# Shaping a minibinder against a CTLA-2-alpha-like protein

The target is protein CTLA-2-alpha-like from Actinopterygii: MASRSTLSPRPRDPSLDSAWTEWKTKHEKQYKTEEEENFRRILWEDNLRWIEQHNKEYSEGKHTYTKGLNHFSDLTKEELSKIC

The starting binder is: GDLDDRDRRRLRRLLRRNAPFLSDILDEIDDDDEDDDEDDDDVFFRFINIVAQLSENNEDDISPEAKEEYRREVKEKLKSKSVRRRIKRLLTD

The predicted pose of the binder on its target:
Amino acid sequence: MASRSTLSPRPRDPSLDSAWTEWKTKHEKQYKTEEEENFRRILWEDNLRWIEQHNKEYSEGKHTYTKGLNHFSDLTKEELSKIC
Amino acid sequence: GDLDDRDRRRLRRLLRRNAPFLSDILDEIDDDDEDDDEDDDDVFFRFINIVAQLSENNEDDISPEAKEEYRREVKEKLKSKSVRRRIKRLLTD
């Protein structure tokens, strides 16, 4: 039962395949390699989980607004921060 | 992945569209309000996602309670000096 906190690659969650395809289409995302796409998909899944937890709390009355994905939802924190 | 020029332009436009709101909050923050124990990249990332969500909502559909919650969350992220410097840089260029 040890969560080693190491950076093991997580398998993609197949239940999210439709949402991923819709999001890529909406934001015109194209990735050069399967490796890059998998990397971006995992980041996107982390963002979506954060969003879904917030929206669950919204449905429980804990927040007054929902969250959603956006154009930047496949970026690392470092990438977004380096815009400055 | 590096951001391309289009992603940078979209981010600047997002911040500029919200500049009056952000400037009001920045005026409320004391320079002594600093705590950088948190991951500043994570704080900035969460800040951008909140502001993007605010911009996606129609102003007519945002309740006063939601506006106040947005304001509180944005203010908390803006207590990071590193985040404030990044935003100021983007808004002044």

All structures and binding changes here are computed predictions rather than measurements.

## The target's 64–70 loop and C-terminal end

Does A52G improve binding to the target?

No, it is predicted to make binding worse. A52, in the binder's second helix, rests against target N70, which glycine hardly reaches. The alanine methyl probably helps by filling that space or steadying the helix. The starting design remains the current lead.

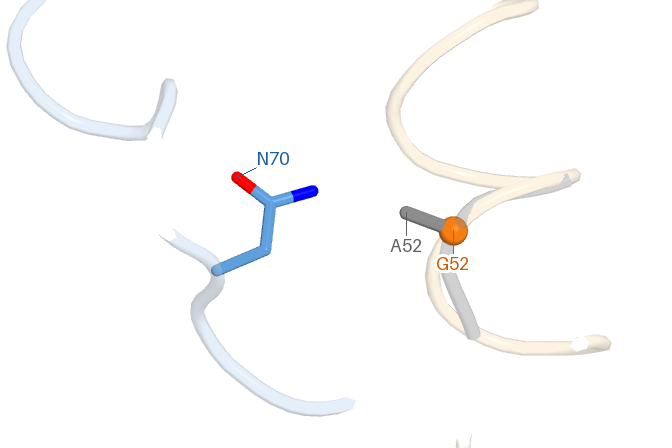
A52G beside target N70, with the old side chain in gray, the new one in orange and target residues in blue. Each close-up shows one of several predicted models, with close polar atoms joined by dashes; some don't hold up in repeat predictions, and the text doesn't count them.

Would Q53M/E65D/R86L be considered an affinity-maturing change?

No, it erodes predicted affinity. Methionine stays against target K67 but cannot repeat Q53's hydrogen bond to the target's G68 backbone. In helix 4, leucine gives up R86's hydrogen bond to target S81, and binder D41 also lets go of that serine. D65 preserves the contacts with target T64. The lost bonds may explain the decline, though no substitution is tested alone.

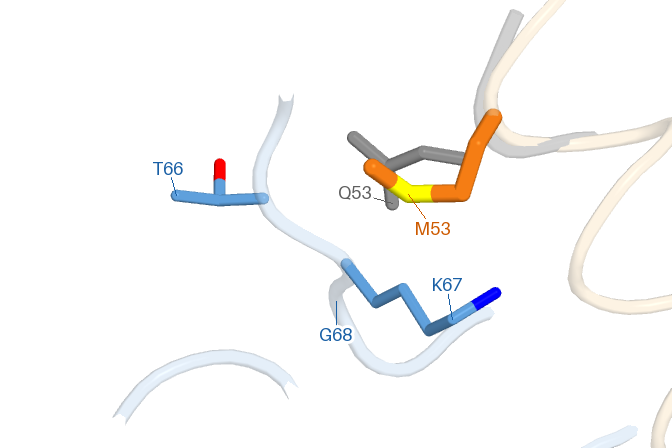
Q53M with target T66, K67 and G68.

What is the predicted effect of A66T on complex formation?

It leaves complex formation essentially unaffected. In helix 3, threonine hydrogen-bonds to target T64 and shifts its packing from there to target Y65, while binder E65 loses its backbone bond to T64. These changes may cancel, and the substitution is not kept.

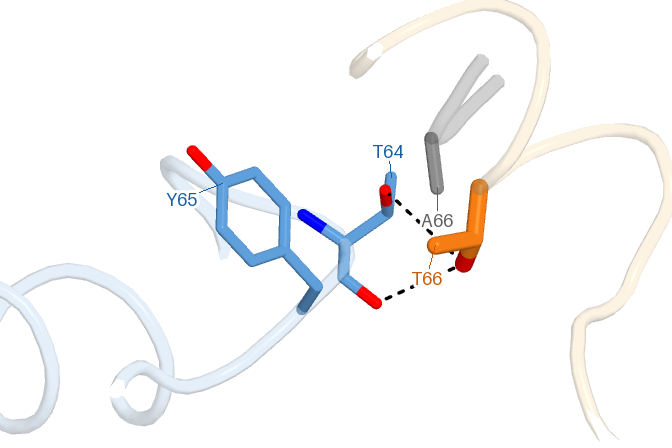
A66T near target T64 and Y65.

Does R89E improve binding?

No, it is roughly neutral in the model and is set aside. Arginine only grazes target C84, and glutamate only grazes target I83 and C84, so charge seems to matter little here. Binder R46 also loses contact with target W50, at no evident cost.

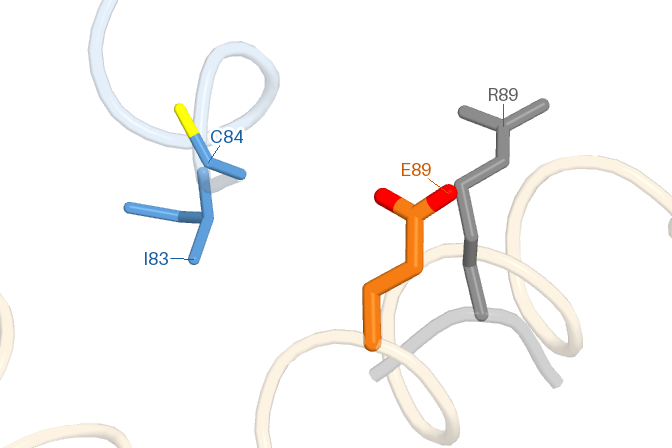
R89E beside target I83 and C84.

Would Q53M/R86Y mature affinity?

No, computed affinity falls. Tyrosine trades the hydrogen bond to target S81 for one to the target's L80 backbone. As in the earlier Q53M round, the bond to target G68 disappears and binder D41 leaves target S81. Either shared loss could be responsible.

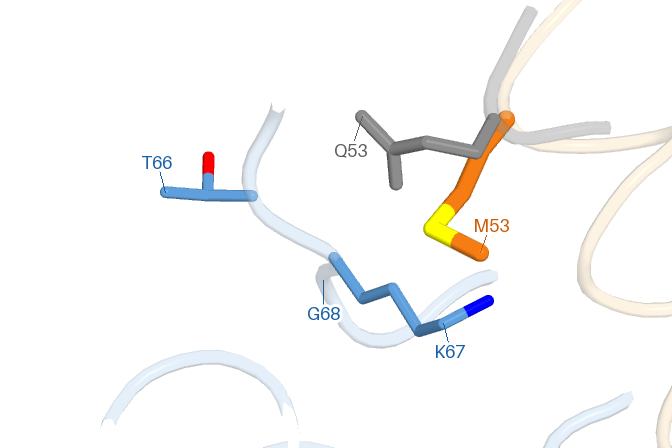
Q53M alongside target T66, K67 and G68.

## The target's F72 patch and the loop around Y65

How is L11W/A66L/Y70I predicted to affect complex formation?

It is strongly disfavoured, and no reliable bound arrangement emerges. In the current lead, L11 of helix 1 nestles against target F72 and I83, while A66 and Y70 meet target T64 and Y65. The larger residues at 11 and 66 may crowd these sites, but there are no new contacts to confirm it.

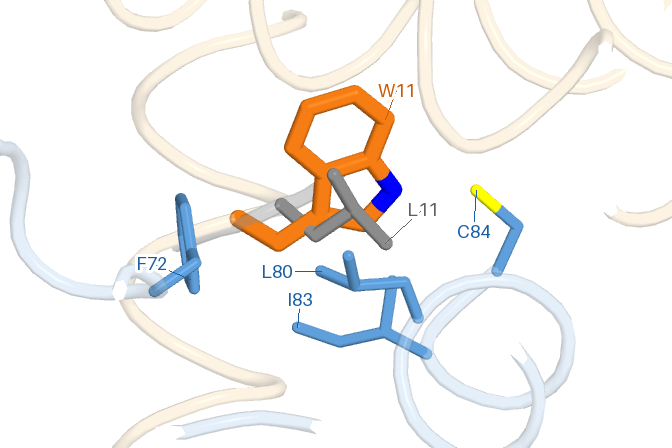
L11W with target F72, L80, I83 and C84.

Does E69T improve binding to the target?

Yes, predicted binding improves, and this becomes the current lead. E69, in helix 3, hydrogen-bonds to target H63 and T64. Threonine retains only a bond to target T64 and packing against target Y65, and binder R46, E65 and E73 lose contacts too. The contacts therefore do not explain the gain, although a compact, uncharged side chain may be easier to shield from water.

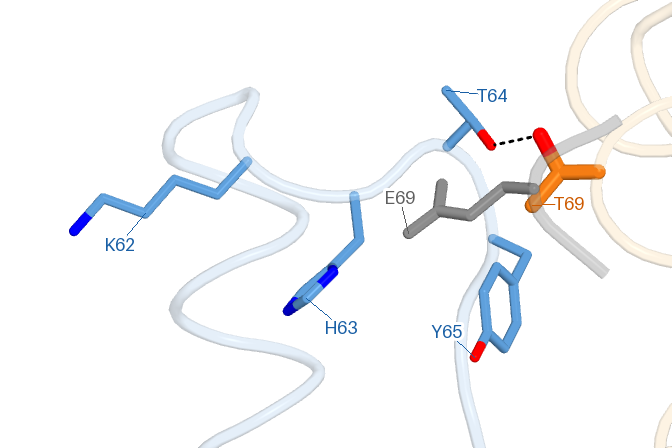
E69T beside target K62, H63, T64 and Y65.

Would L14I/I48E count as affinity maturation?

No, predicted affinity erodes sharply, and the binder cannot be placed with confidence. Binder L14 merely brushes target F72, whereas I48 in helix 2 sits against target F72 and L80. Putting a charge on that hydrophobic surface is the likelier problem, though the pair is not separated.

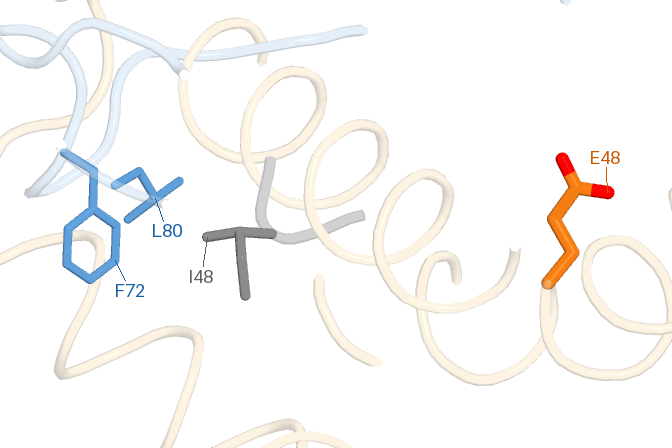
I48E laid onto the earlier design's pose, with target F72 and L80.

What should T69L/E73W do to complex formation?

It is predicted to be heavily disfavoured, with no dependable model of the complex. Leucine lacks the hydroxyl that lets T69 bond to target T64, and tryptophan adds bulk where binder E73 has no lasting contact. Either could unsettle helix 3.

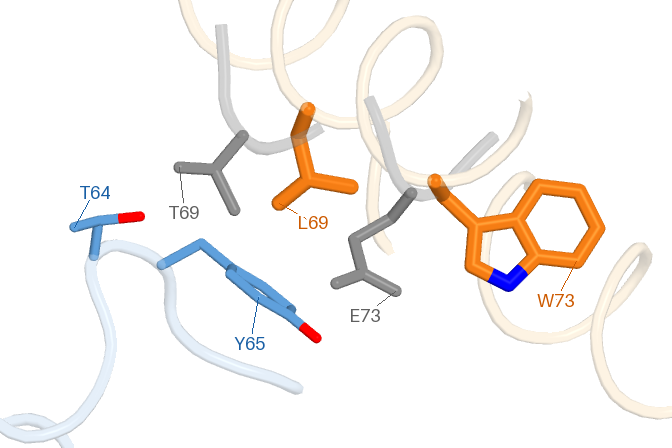
T69L/E73W laid onto the earlier design's pose, with target T64 and Y65.

Does A52T improve binding?

No, modelled binding gets worse. Threonine touches target N70 as alanine does, but binder N49 loses its hydrogen bond to that residue. Since glycine also fares worse, this position seems to suit a small, helix-favouring side chain.

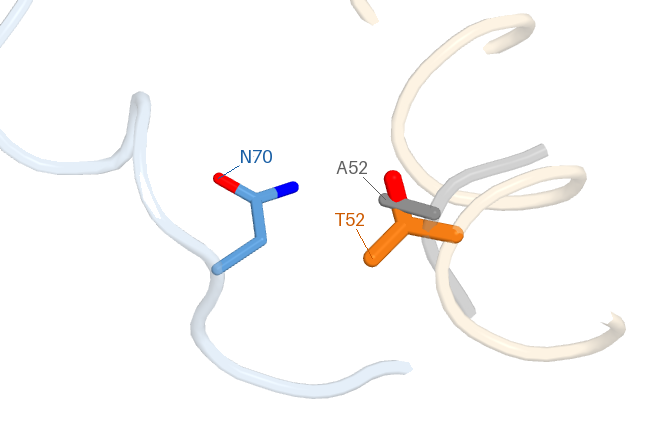
A52T next to target N70.

Would R10I/D42E/R86K be an affinity-maturing change?

Yes, it matures predicted affinity, and all three substitutions join the current lead. In helix 2, D42 scarcely reaches target K77, while the longer glutamate forms a salt bridge with it. I10 keeps R10's contact with target H71 but here loses target F72. K86 lies against target S81 and C84 without arginine's hydrogen bond. The salt bridge plausibly helps, but the credit belongs to the set.

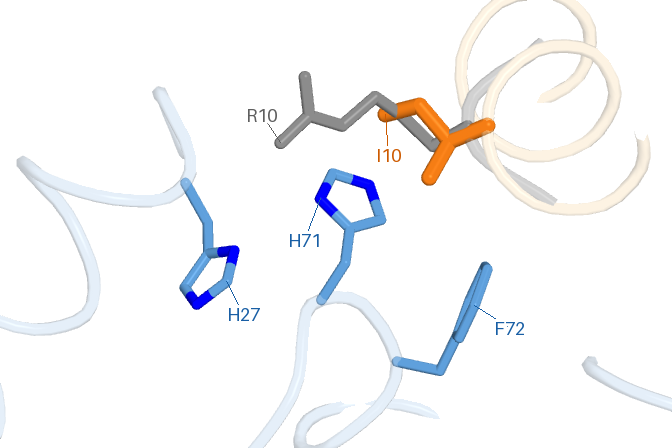
R10I with target H27, H71 and F72.

What is the expected effect of A66V/E73W on complex formation?

It is strongly disfavoured. Tryptophan leans on target Y65, which E73 only skims, but valine loses alanine's faint contact with target T64. Binder T69 also releases both of those residues, and binder R8 stops packing against target I83. The added bulk may keep helix 3 from seating properly.

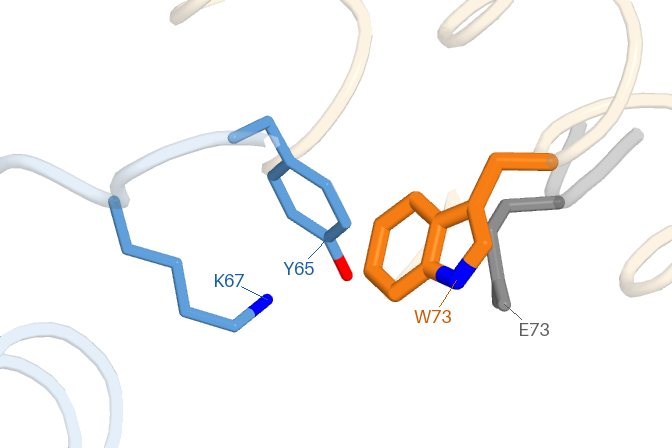
E73W near target Y65 and K67.

Does L11M/Y70I improve binding to the target?

Yes, binding is predicted to improve, and the pair is carried forward. Methionine keeps leucine's contacts with target F72 and I83 and also reaches target L80, as a flexible hydrophobic chain can. Isoleucine takes over tyrosine's packing against target Y65. Their separate contributions are unknown, but the result suggests that Y70I alone does not account for the L11W/A66L/Y70I outcome.

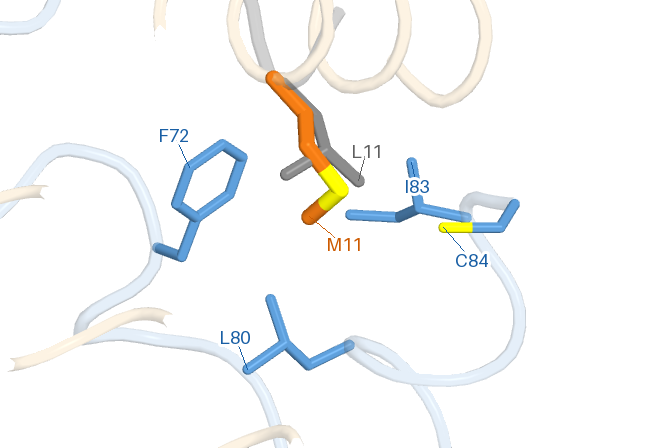
L11M among target F72, L80, I83 and C84.

Would M11I/F44I/E73V mature affinity?

No, computed affinity drops steeply. Both isoleucines lose the contact that M11 and F44 make with target L80, while valine gives up E73's hydrogen bond to target Y65 and hardly meets its ring. These shorter, beta-branched residues may lack reach, and may also suit the helices less well.

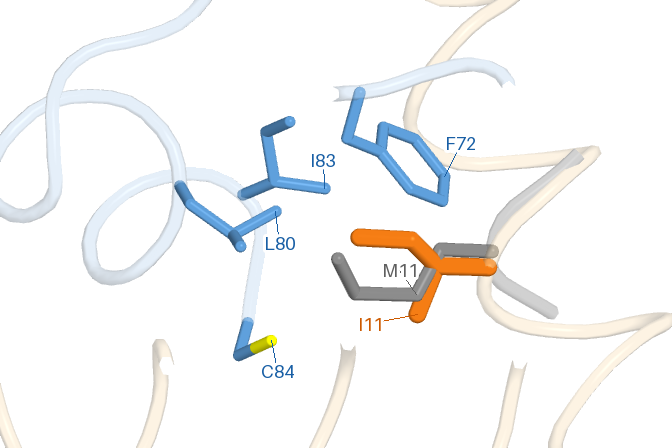
M11I with target F72, L80, I83 and C84.

## Around the target's Y65, K67 and K77

How should N57E affect complex formation?

It is predicted to make little difference. N57 lies in a binder loop with no persistent target contact, and glutamate only just reaches target T66. The position appears peripheral, and the current lead stands.

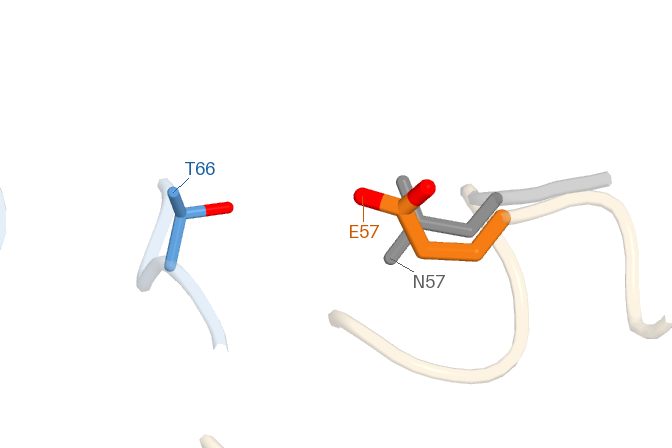
N57E near target T66.

Does D7N/F44M/Q53D improve binding?

No, the prediction is roughly neutral, and none is kept. Binder N7 retains the contacts with target H71 and I83, while M44 loses target L80. D53 gives up glutamine's bonds to target T66 but gains a salt bridge with target K67 and, unlike methionine, preserves the bond to the target's G68 backbone. Gains and losses may offset each other.

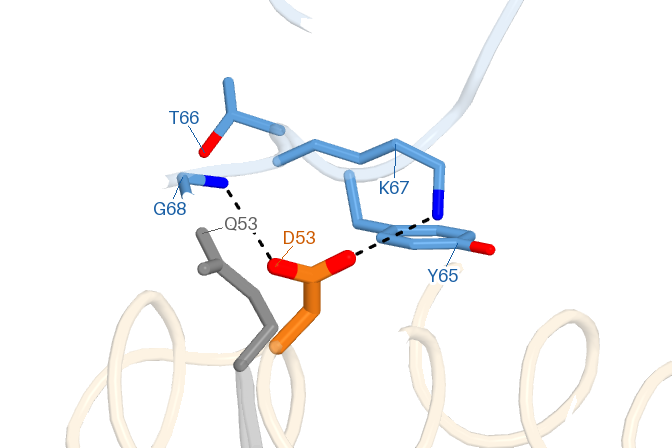
Q53D with target Y65, T66, K67 and G68.

Would D41S be considered affinity-maturing?

No, predicted affinity stays flat, so D41 remains. Serine still rests on target K77 but loses the hydrogen bond to target S81. That bond looks dispensable, which makes it a weaker explanation for the Q53M rounds.

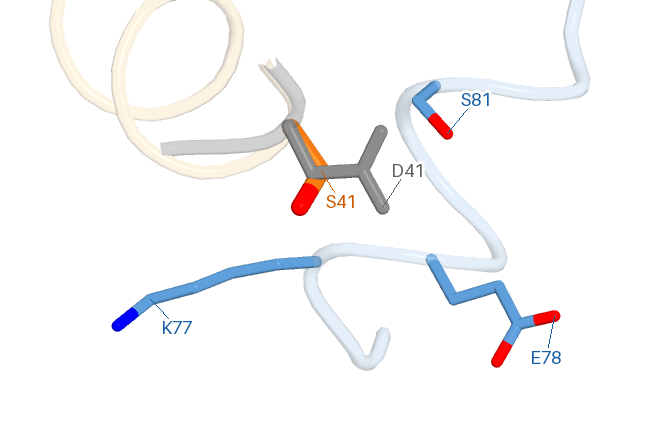
D41S beside target K77, E78 and S81.

What is the predicted effect of I70V on complex formation?

It is strongly disfavoured. Valine, one carbon smaller, loses isoleucine's steady contact with target Y65, and the binder shifts. Binder M11 leaves target L80, and binder D41 leaves target K77 and S81. Some new packing forms elsewhere, but reaching Y65 appears to help position the whole binder.

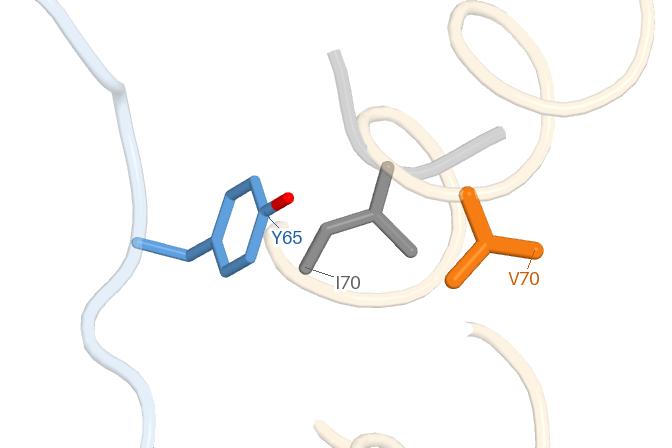
I70V next to target Y65.

## The whole interface

The best design overall carries R10I/L11M/D42E/E69T/Y70I/R86K and is predicted to bind far better than the start, with a confidently modelled interface.

Its sequence is: GDLDDRDRRIMRRLLRRNAPFLSDILDEIDDDDEDDDEDDDEVFFRFINIVAQLSENNEDDISPEAKETIRREVKEKLKSKSVRRKIKRLLTD

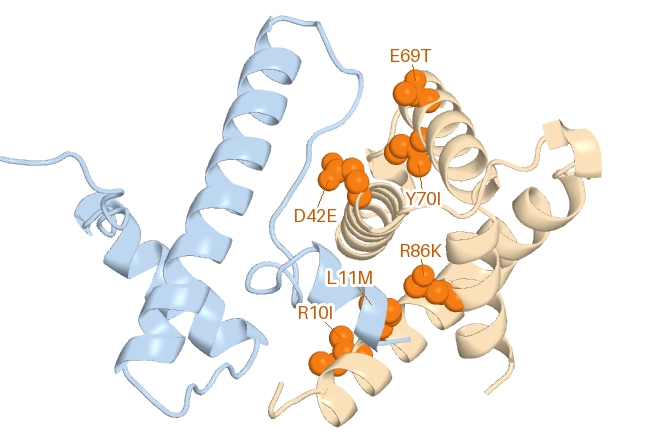
The final complex, with the target in pale blue, the binder in pale orange and side chains that differ from the start as orange spheres.

What does this target want from a binder?

The predictions favour hydrophobic cover for target F72, L80 and I83, supplied by binder M11, F44, F45 and I48. At target T64 and Y65, they favour compact, polar threonine at binder position 69 and a side chain at 70 long enough to reach the ring, such as isoleucine.

In binder helix 2, they favour alanine at 52 and a residue at 53 that can hydrogen-bond to the target's G68 backbone. Glutamate at 42 pairs with target K77, though its benefit is seen only together with I10 and K86.

The predictions argue against glycine or threonine at binder position 52 and valine at 70. With less certainty, because these come in combinations, they also disfavour charge at 48, tryptophan or isoleucine at 11, methionine at 53, and bulky or branched hydrophobic residues at 66, 69 and 73. The substitutions tried at 41, 57 and 89 leave predicted binding much the same.